# Tuning a minibinder against a bacterial lipoyl-binding domain-containing protein

The target was a lipoyl-binding domain-containing protein from bacteria.

Target sequence: MGEFLEAAFEKFIFKVKVGYLYSREEFWADIQGSVATVGLTDFLQKSRGDVAFLETVEPGLEVKRGDEIGKIETIKATFGIMAPVSGKVVEVNPEMDASPYLINHDPYGGGWIYRIQLIDPEADKGQLLQASQYFELMKNKIAQEAKKLYG

Starting binder: MNVIERVFAEVYEEIKDRLSPEDRERFRKVAENALYVYPGYLDKPGNEEFIRRQAKRHIRFHLLKLYKRGRIDEFFYRQMRKELQ

The predicted pose of the binder on its target:
Amino acid sequence: MGEFLEAAFEKFIFKVKVGYLYSREEFWADIQGSVATVGLTDFLQKSRGDVAFLETVEPGLEVKRGDEIGKIETIKATFGIMAPVSGKVVEVNPEMDASPYLINHDPYGGGWIYRIQLIDPEADKGQLLQASQYFELMKNKIAQEAKKLYG
Amino acid sequence: MNVIERVFAEVYEEIKDRLSPEDRERFRKVAENALYVYPGYLDKPGNEEFIRRQAKRHIRFHLLKLYKRGRIDEFFYRQMRKELQ
Repeated sequence: MGEFLEAAFEKFIFKVKVGYLYSREEFWADIQGSVATVGLTDFLQKSRGDVAFLETVEPGLEVKRGDEIGKIETIKATFGIMAPVSGKVVEVNPEMDASPYLINHDPYGGGWIYRIQLIDPEADKGQLLQASQYFELMKNKIAQEAKKLYG
Repeated sequence: MNVIERVFAEVYEEIKDRLSPEDRERFRKVAENALYVYPGYLDKPGNEEFIRRQAKRHIRFHLLKLYKRGRIDEFFYRQMRKELQ
């Protein structure tokens, strides 16, 4: 069970899992040794809506941080999954084949999408945000959205 | 039954004999995902045709995955894709 940082806006509570690392594109990475588990942040999935369709890449593909490694369609948007780390995809969550709504229901747990064998874990860690840093970025985005709606 | 359930049930009856027990269960899960995504739209007037199209898209998307994985043959996939236009 992990700790969370939380911010509220209107009826929503947005969580950031302590101990995970984060890209500016709002994908999390849980790096354990040389393997990263990857998924969407709670804020990103809430912002984009319920996942209708998910296209994934196959295990064995080599990817670089910033590469588009999948595609998500919600009712509101279509957007890419942007690799937060570099390496080789070694697993795609088998639940994603039929149950991509897990991305919405449990973004930091069962909603994981890829496991990636890292080339250089320390380089990846150096490019990613700590939870507290991402949390500040997230709060700034929330404030920007509030300004657009009310301001 | 709502529109999503009707579309999935009709297609399931047509295809089930071509699916392994595992792939039958996966088909049911695809239906559950569609029901998760669209429930707020089922109550609105005029949405039935839109929801019917989306249910067919979900089925076509899943059948494409089965075809790419060799679980159904090309002829059957092409036939179903055409029927689910």

Every structure and binding outcome here was predicted from a modelled interface, not measured.

## Round 1: A34V

We began in the binder's second helix with A34V, which enlarged an alanine that had no lasting contact with the target. The mutation was predicted to weaken binding, so the starting design remained the current lead. Valine did not engage the target either, and the contacts left the loss unexplained.

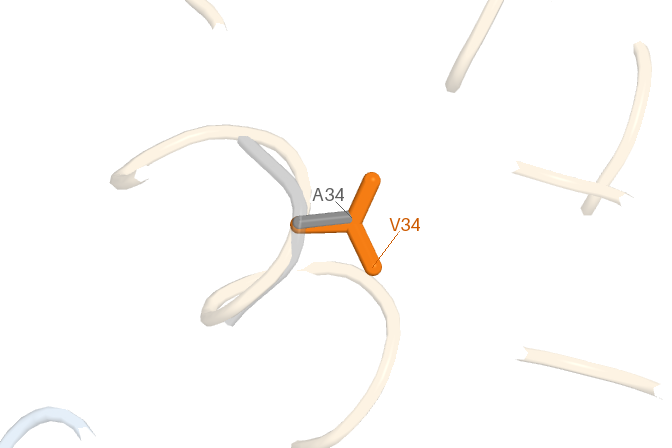
A34V, with the old side chain in gray and the new in orange; target residues, blue in these close-ups, are too distant to be drawn here. Each close-up shows one of several predicted models, with close polar atoms joined by dashes; the text counts only contacts that most of the models share.

## Round 2: N33Y

Next door, N33Y replaced an asparagine that hydrogen-bonded to the backbone of target V51 and Y101 and rested against P100 and Y101. Computed binding went down sharply, and the mutation was dropped. The binder could no longer be placed reliably on the target. A bulky ring probably could not fit where the small amide had reached the backbone.

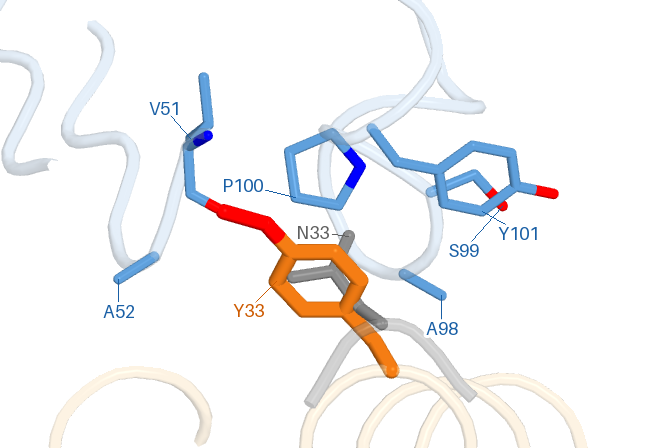
N33Y beside target V51, A52, A98, S99, P100 and Y101.

## Round 3: R26D

R26D reversed the charge of a helix 2 arginine that formed a salt bridge with target D97. Predicted affinity was about the same, and the arginine stayed. The aspartate touched target A98, as did binder K29, while binder Y36 gained hydrogen bonds to target D50 and H105. Either the salt bridge mattered little or these contacts made up for it.

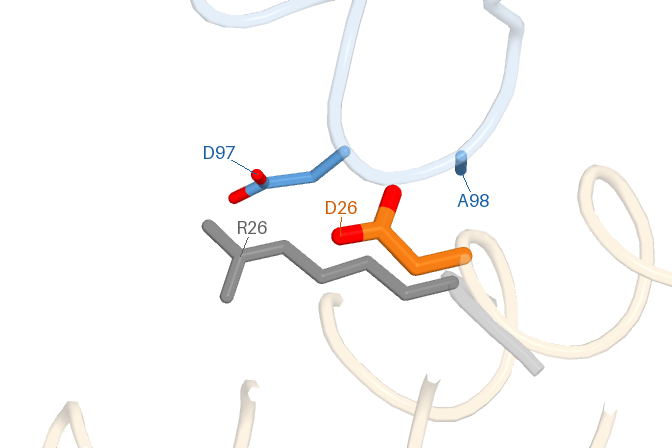
R26D with target D97 and A98.

## Round 4: N33D

N33D kept the shape of the asparagine that bonded to the target backbone at V51 and Y101, but turned its amide into an acid. The result was a large predicted loss, and the current lead stood. No dependable bound arrangement emerged. Charged aspartate cannot donate a hydrogen bond from its side chain, so together with N33Y, this suggested a need for both small size and a donor.

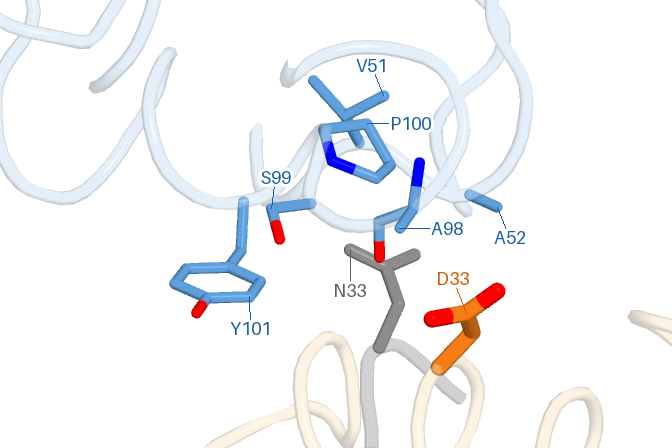
N33D among target V51, A52 and A98 through Y101.

## Round 5: R57I

In helix 3, R57I removed an arginine that lay against target F53 and paired with target E73. This was predicted to weaken binding greatly and was not kept. The binder's position became uncertain. Isoleucine offered a hydrophobic surface, but presumably lacked the reach and charge to engage the glutamate.

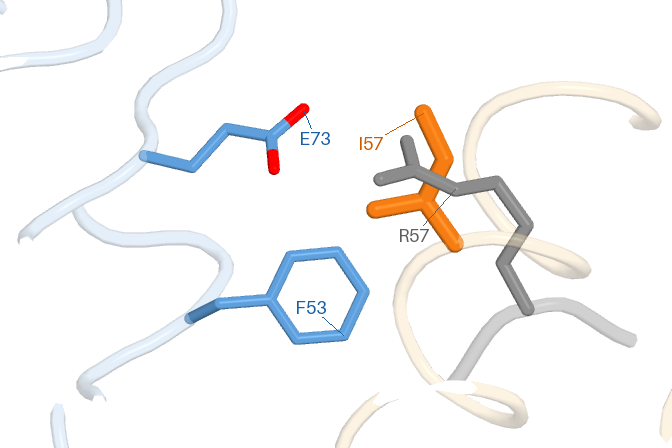
R57I with target F53 and E73.

## Round 6: R69G

Farther along helix 3, R69G took away a side chain that formed a salt bridge with target D97. Predicted affinity was far lower, so we still had the starting design. There was no trustworthy complex to inspect. Losing the charge pair was a likely cause, although glycine might also have loosened the helix.

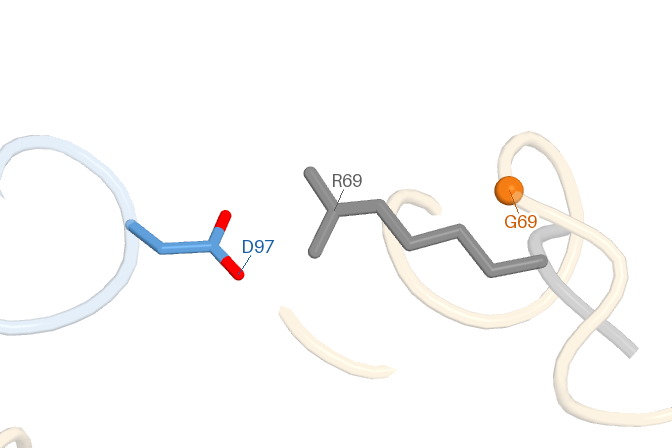
R69G next to target D97.

## Round 7: L64G

L64G put glycine in place of a helix 3 leucine that made no persistent contact with the target. Computed binding went up sharply, and this design became the current lead. The glycine made no such contact either, so the interface offered no direct explanation. Perhaps removing bulk let the helices settle differently, helping binder neighbors F61 and K65 meet the target.

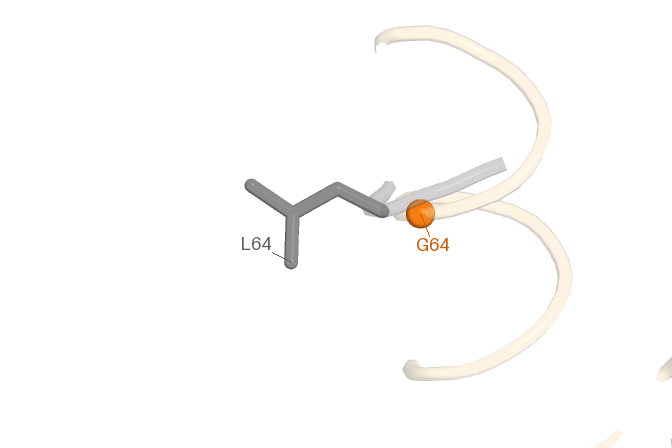
L64G, with no target residue near enough to draw.

## Round 8: R57M

With L64G carried forward, R57M exchanged the arginine that touched target F53 and E73 for a long, flexible, neutral side chain. A large predicted loss followed, and the arginine was retained. The modelled binder found no convincing placement. Since unbranched methionine fared poorly too, the missing charge looked a likelier problem than isoleucine's branching.

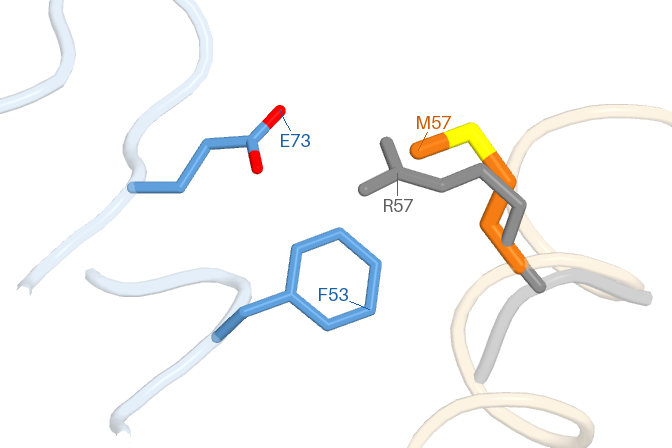
R57M alongside target F53 and E73.

## Round 9: A9D and G64A

This round combined A9D in helix 1 with G64A in helix 3, at positions that had no regular contact with the target. Predicted affinity was lower, and neither mutation was kept. The new side chains also stayed out of the interface, though binder Y36 picked up contact with target H105. A preference for minimal bulk at position 64 would fit, but the new charge at position 9 could equally have been responsible.

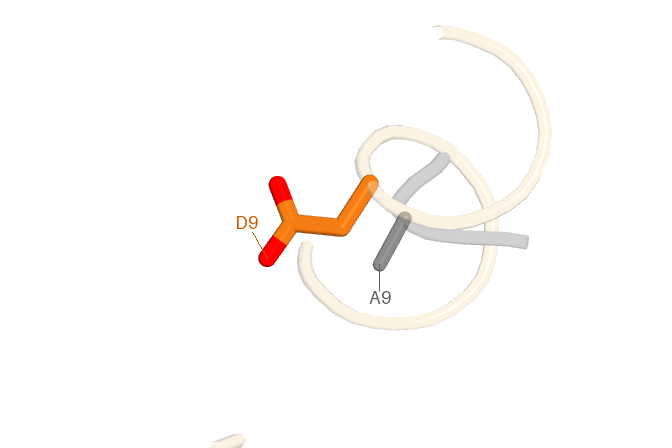
A9D, with no target residue within drawing distance.

## Round 10: R69K

R69K substituted lysine for the helix 3 arginine paired with target D97. Computed binding held about level, leaving the L64G design as the current lead. Lysine made the same salt bridge. Set beside the glycine result, this suggested that a positive charge mattered here more than which residue supplied it.

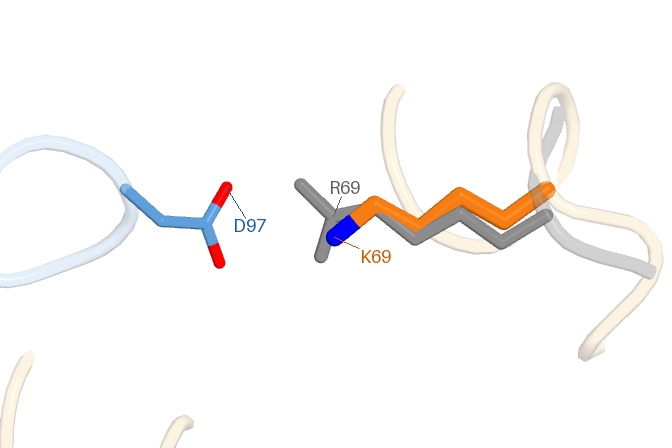
R69K with target D97.

## Round 11: V30L and R69Q

V30L enlarged a helix 2 valine that sat against target A98, while R69Q neutralized the arginine paired with target D97. Together they were predicted to weaken binding severely, and both were discarded. The complex was too uncertain to read contacts from. Glutamine cannot form a salt bridge, and leucine may have crowded the target, but this round could not separate the two effects.

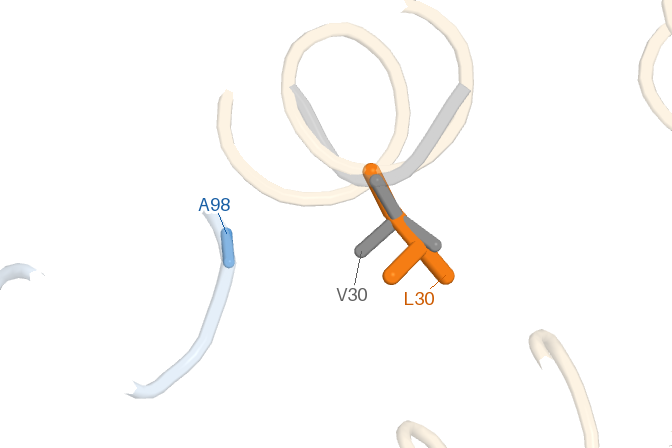
V30L beside target A98.

## Round 12: P39R and R69K

P39R replaced a helix 2 proline that had no stable partner on the target, and R69K again changed the arginine facing target D97. The pair gave a predicted gain and joined L64G in the current lead.

The new R39 formed a salt bridge with target D50, and K69 preserved the one with D97. Binder Y36 gained a hydrogen bond to target D50 and contact with H105, while losing touch with N104. Because R69K alone had changed little on the same background, P39R probably supplied the gain, through its charge pair, the removal of a proline from the helix, or both.

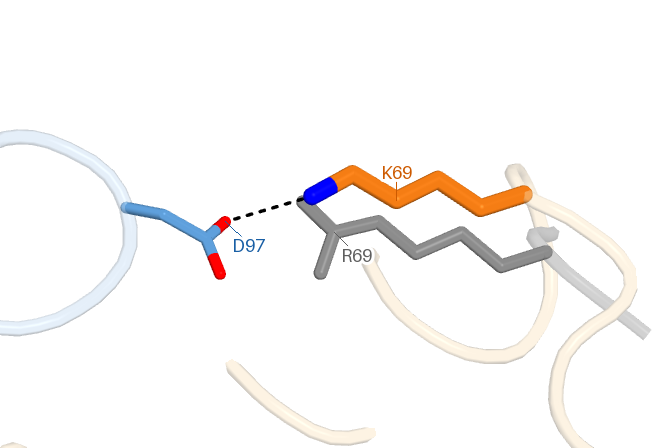
R69K and target residue D97.

## Round 13: V37F

V37F placed an aromatic ring where a helix 2 valine nestled against target A52 and I75. Computed binding fell steeply, and valine stayed. Phenylalanine touched the same residues plus target D50 and V51, but binder Y36 lost its hydrogen bond to D50, and binder Y38 lost contact with I75. The ring apparently reached more of the target at its neighbors' expense.

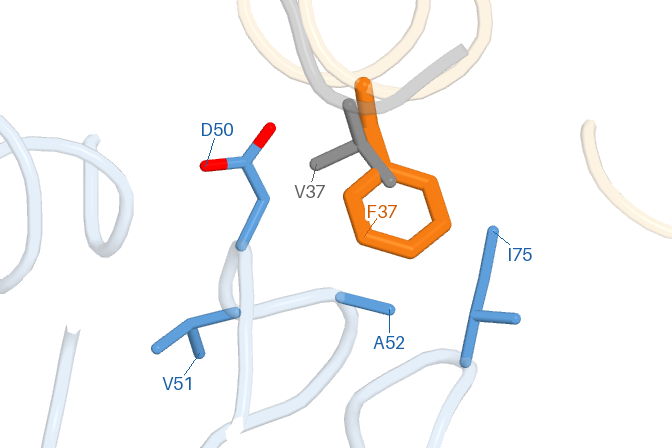
V37F among target D50, V51, A52 and I75.

## Round 14: A9N and R26Y

A9N changed the helix 1 alanine outside the interface, and R26Y replaced the helix 2 arginine bridging to target D97. Predicted affinity barely moved, so the current lead was unchanged.

N9 found no steady partner on the target, while the tyrosine lay against target D97 and A98. Binder K29 reached A98 and binder N33 bonded to the backbone of target V51, but binder K65 lost its hydrogen bond to the D97 backbone. These exchanges may have roughly cancelled.

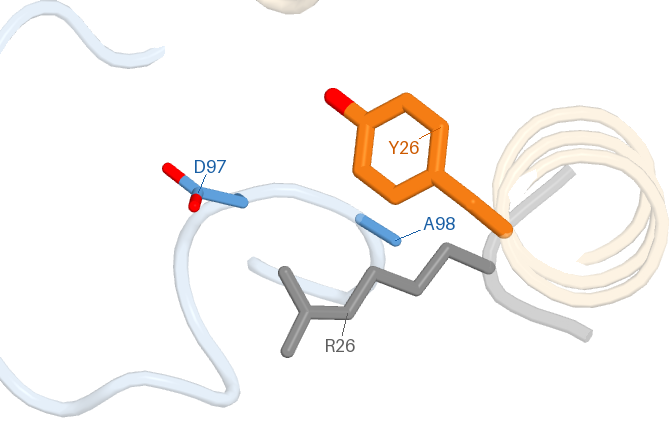
R26Y with target D97 and A98.

## Round 15: D23N and R26Y

Here R26Y, removing the same salt bridge to target D97, came with D23N, at a helix 2 aspartate that did not consistently touch the target. There was no clear predicted gain or loss, and neither was adopted.

N23 remained outside the interface. Y26 met target D97 and A98 and hydrogen-bonded to the D97 backbone. Binder K29 and N33 gained the same contacts as in the previous round, while binder K65 moved its backbone hydrogen bond from target D97 to L54. The extra bonding seemed to bring no net benefit.

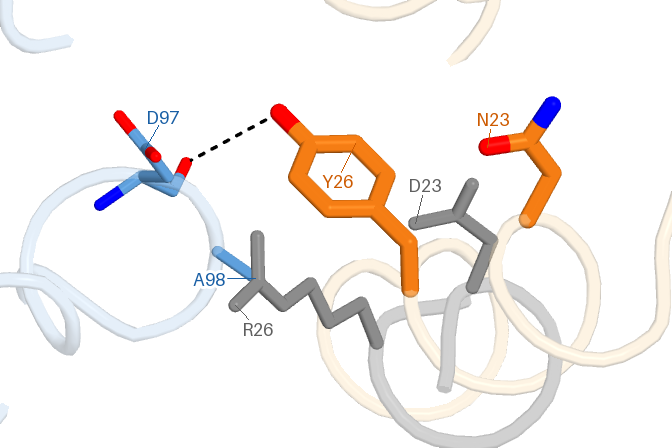
R26Y and D23N, shown with target D97 and A98.

## Round 16: R26Y and A31Y

Within helix 2, R26Y again replaced the arginine paired with target D97, while A31Y enlarged an alanine with no sustained target contact. Computed binding was essentially unchanged, and the current lead stood.

Y31 did not engage the target, and Y26 rested on target D97 and A98. Binder K29, N33 and K65 shifted as in round 14. Position 31 appeared to have room for a ring, but nothing on the target for it to hold.

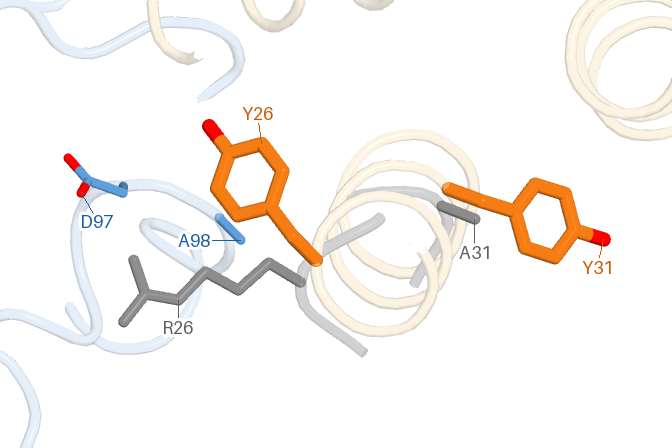
R26Y and A31Y, shown with target D97 and A98.

## Round 17: R57M

R57M returned, now on the design carrying P39R, L64G and R69K, where the arginine still contacted target F53 and E73. Predicted affinity was lower, and the mutation was rejected. This time the complex could be read: methionine kept the contact with F53 but lost the salt bridge to E73. That supported the inference that the charge mattered, and the improved interface elsewhere may have made the loss milder than in round 8.

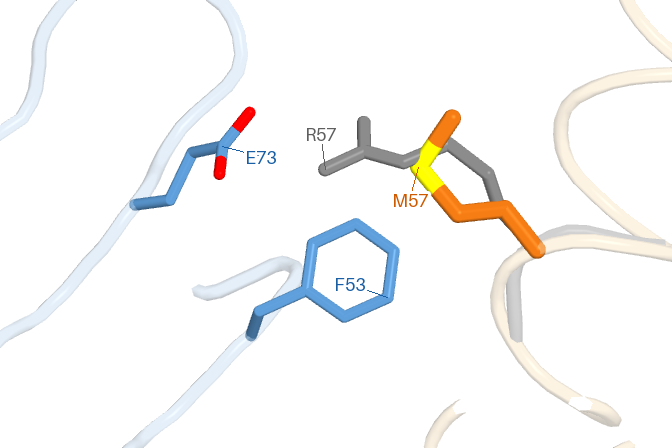
R57M near target F53 and E73.

## Round 18: R26Y and Y77A

R26Y, at the arginine bridging to target D97, was paired with Y77A, which trimmed a helix 4 tyrosine outside the interface. The two were predicted to leave binding about where it was, and neither was carried forward.

A77 made no lasting target contact, and Y26 again touched target D97 and A98. Binder K29 gained contact with A98, while binder K65 gave up its bond to the D97 backbone. As with the other variants, position 26 looked tolerant of change.

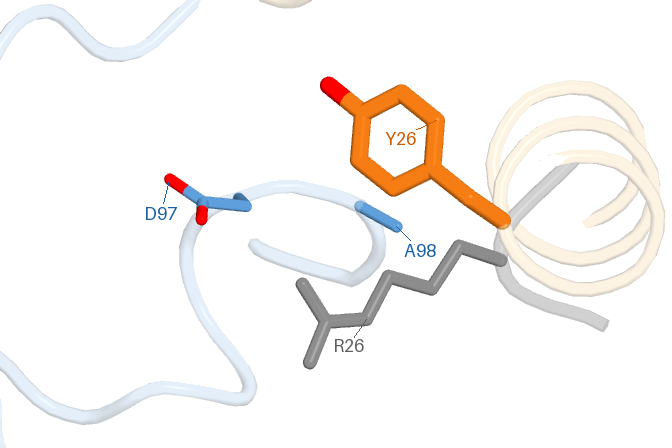
R26Y beside target D97 and A98.

## The design with P39R, L64G and R69K

The best design came from round 12, and its predicted affinity was far higher than that of the starting binder.

Final sequence: MNVIERVFAEVYEEIKDRLSPEDRERFRKVAENALYVYRGYLDKPGNEEFIRRQAKRHIRFHLGKLYKKGRIDEFFYRQMRKELQ

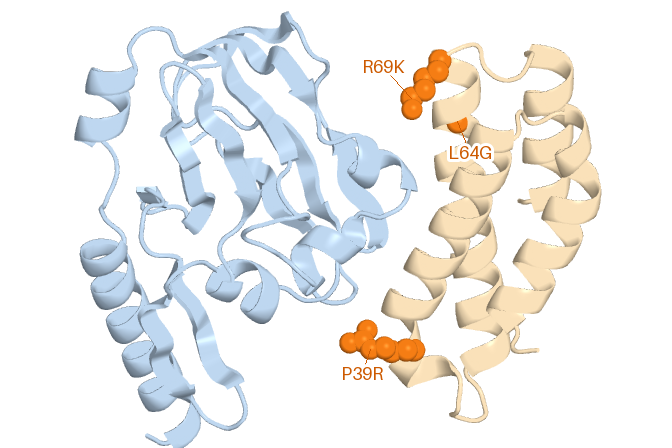
The whole final complex, with the target in pale blue, the binder in pale orange and the side chains that differ from the start as orange spheres.

## What this target wanted from a binder

The predictions favored positive side chains facing the target's acidic residues: arginine at binder position 57 for E73, arginine or lysine at 69 for D97, and probably arginine at 39 for D50. In the final model, binder K65 also paired with target D97 and binder K29 with target E95, though neither was mutated. Not every salt bridge seemed necessary, since binder R26 could be replaced at little predicted cost.

Among these charges, the predictions favored a close fit. That meant a small, hydrogen-bonding asparagine at binder position 33 against the target backbone, and a compact valine at 37 against target A52 and I75. Binder V30 and Y36 met target A98 and Y101 respectively, binder Y38 and Y41 covered target I75, and binder H58 and F61 lay against target F53. Away from direct contact, glycine was favored at binder position 64, for reasons that remained unclear.

The changes to avoid, by these predictions, were aromatic rings at binder positions 33 and 37, an acid at 33, valine at 34, and the loss of positive charge at 57 or 69.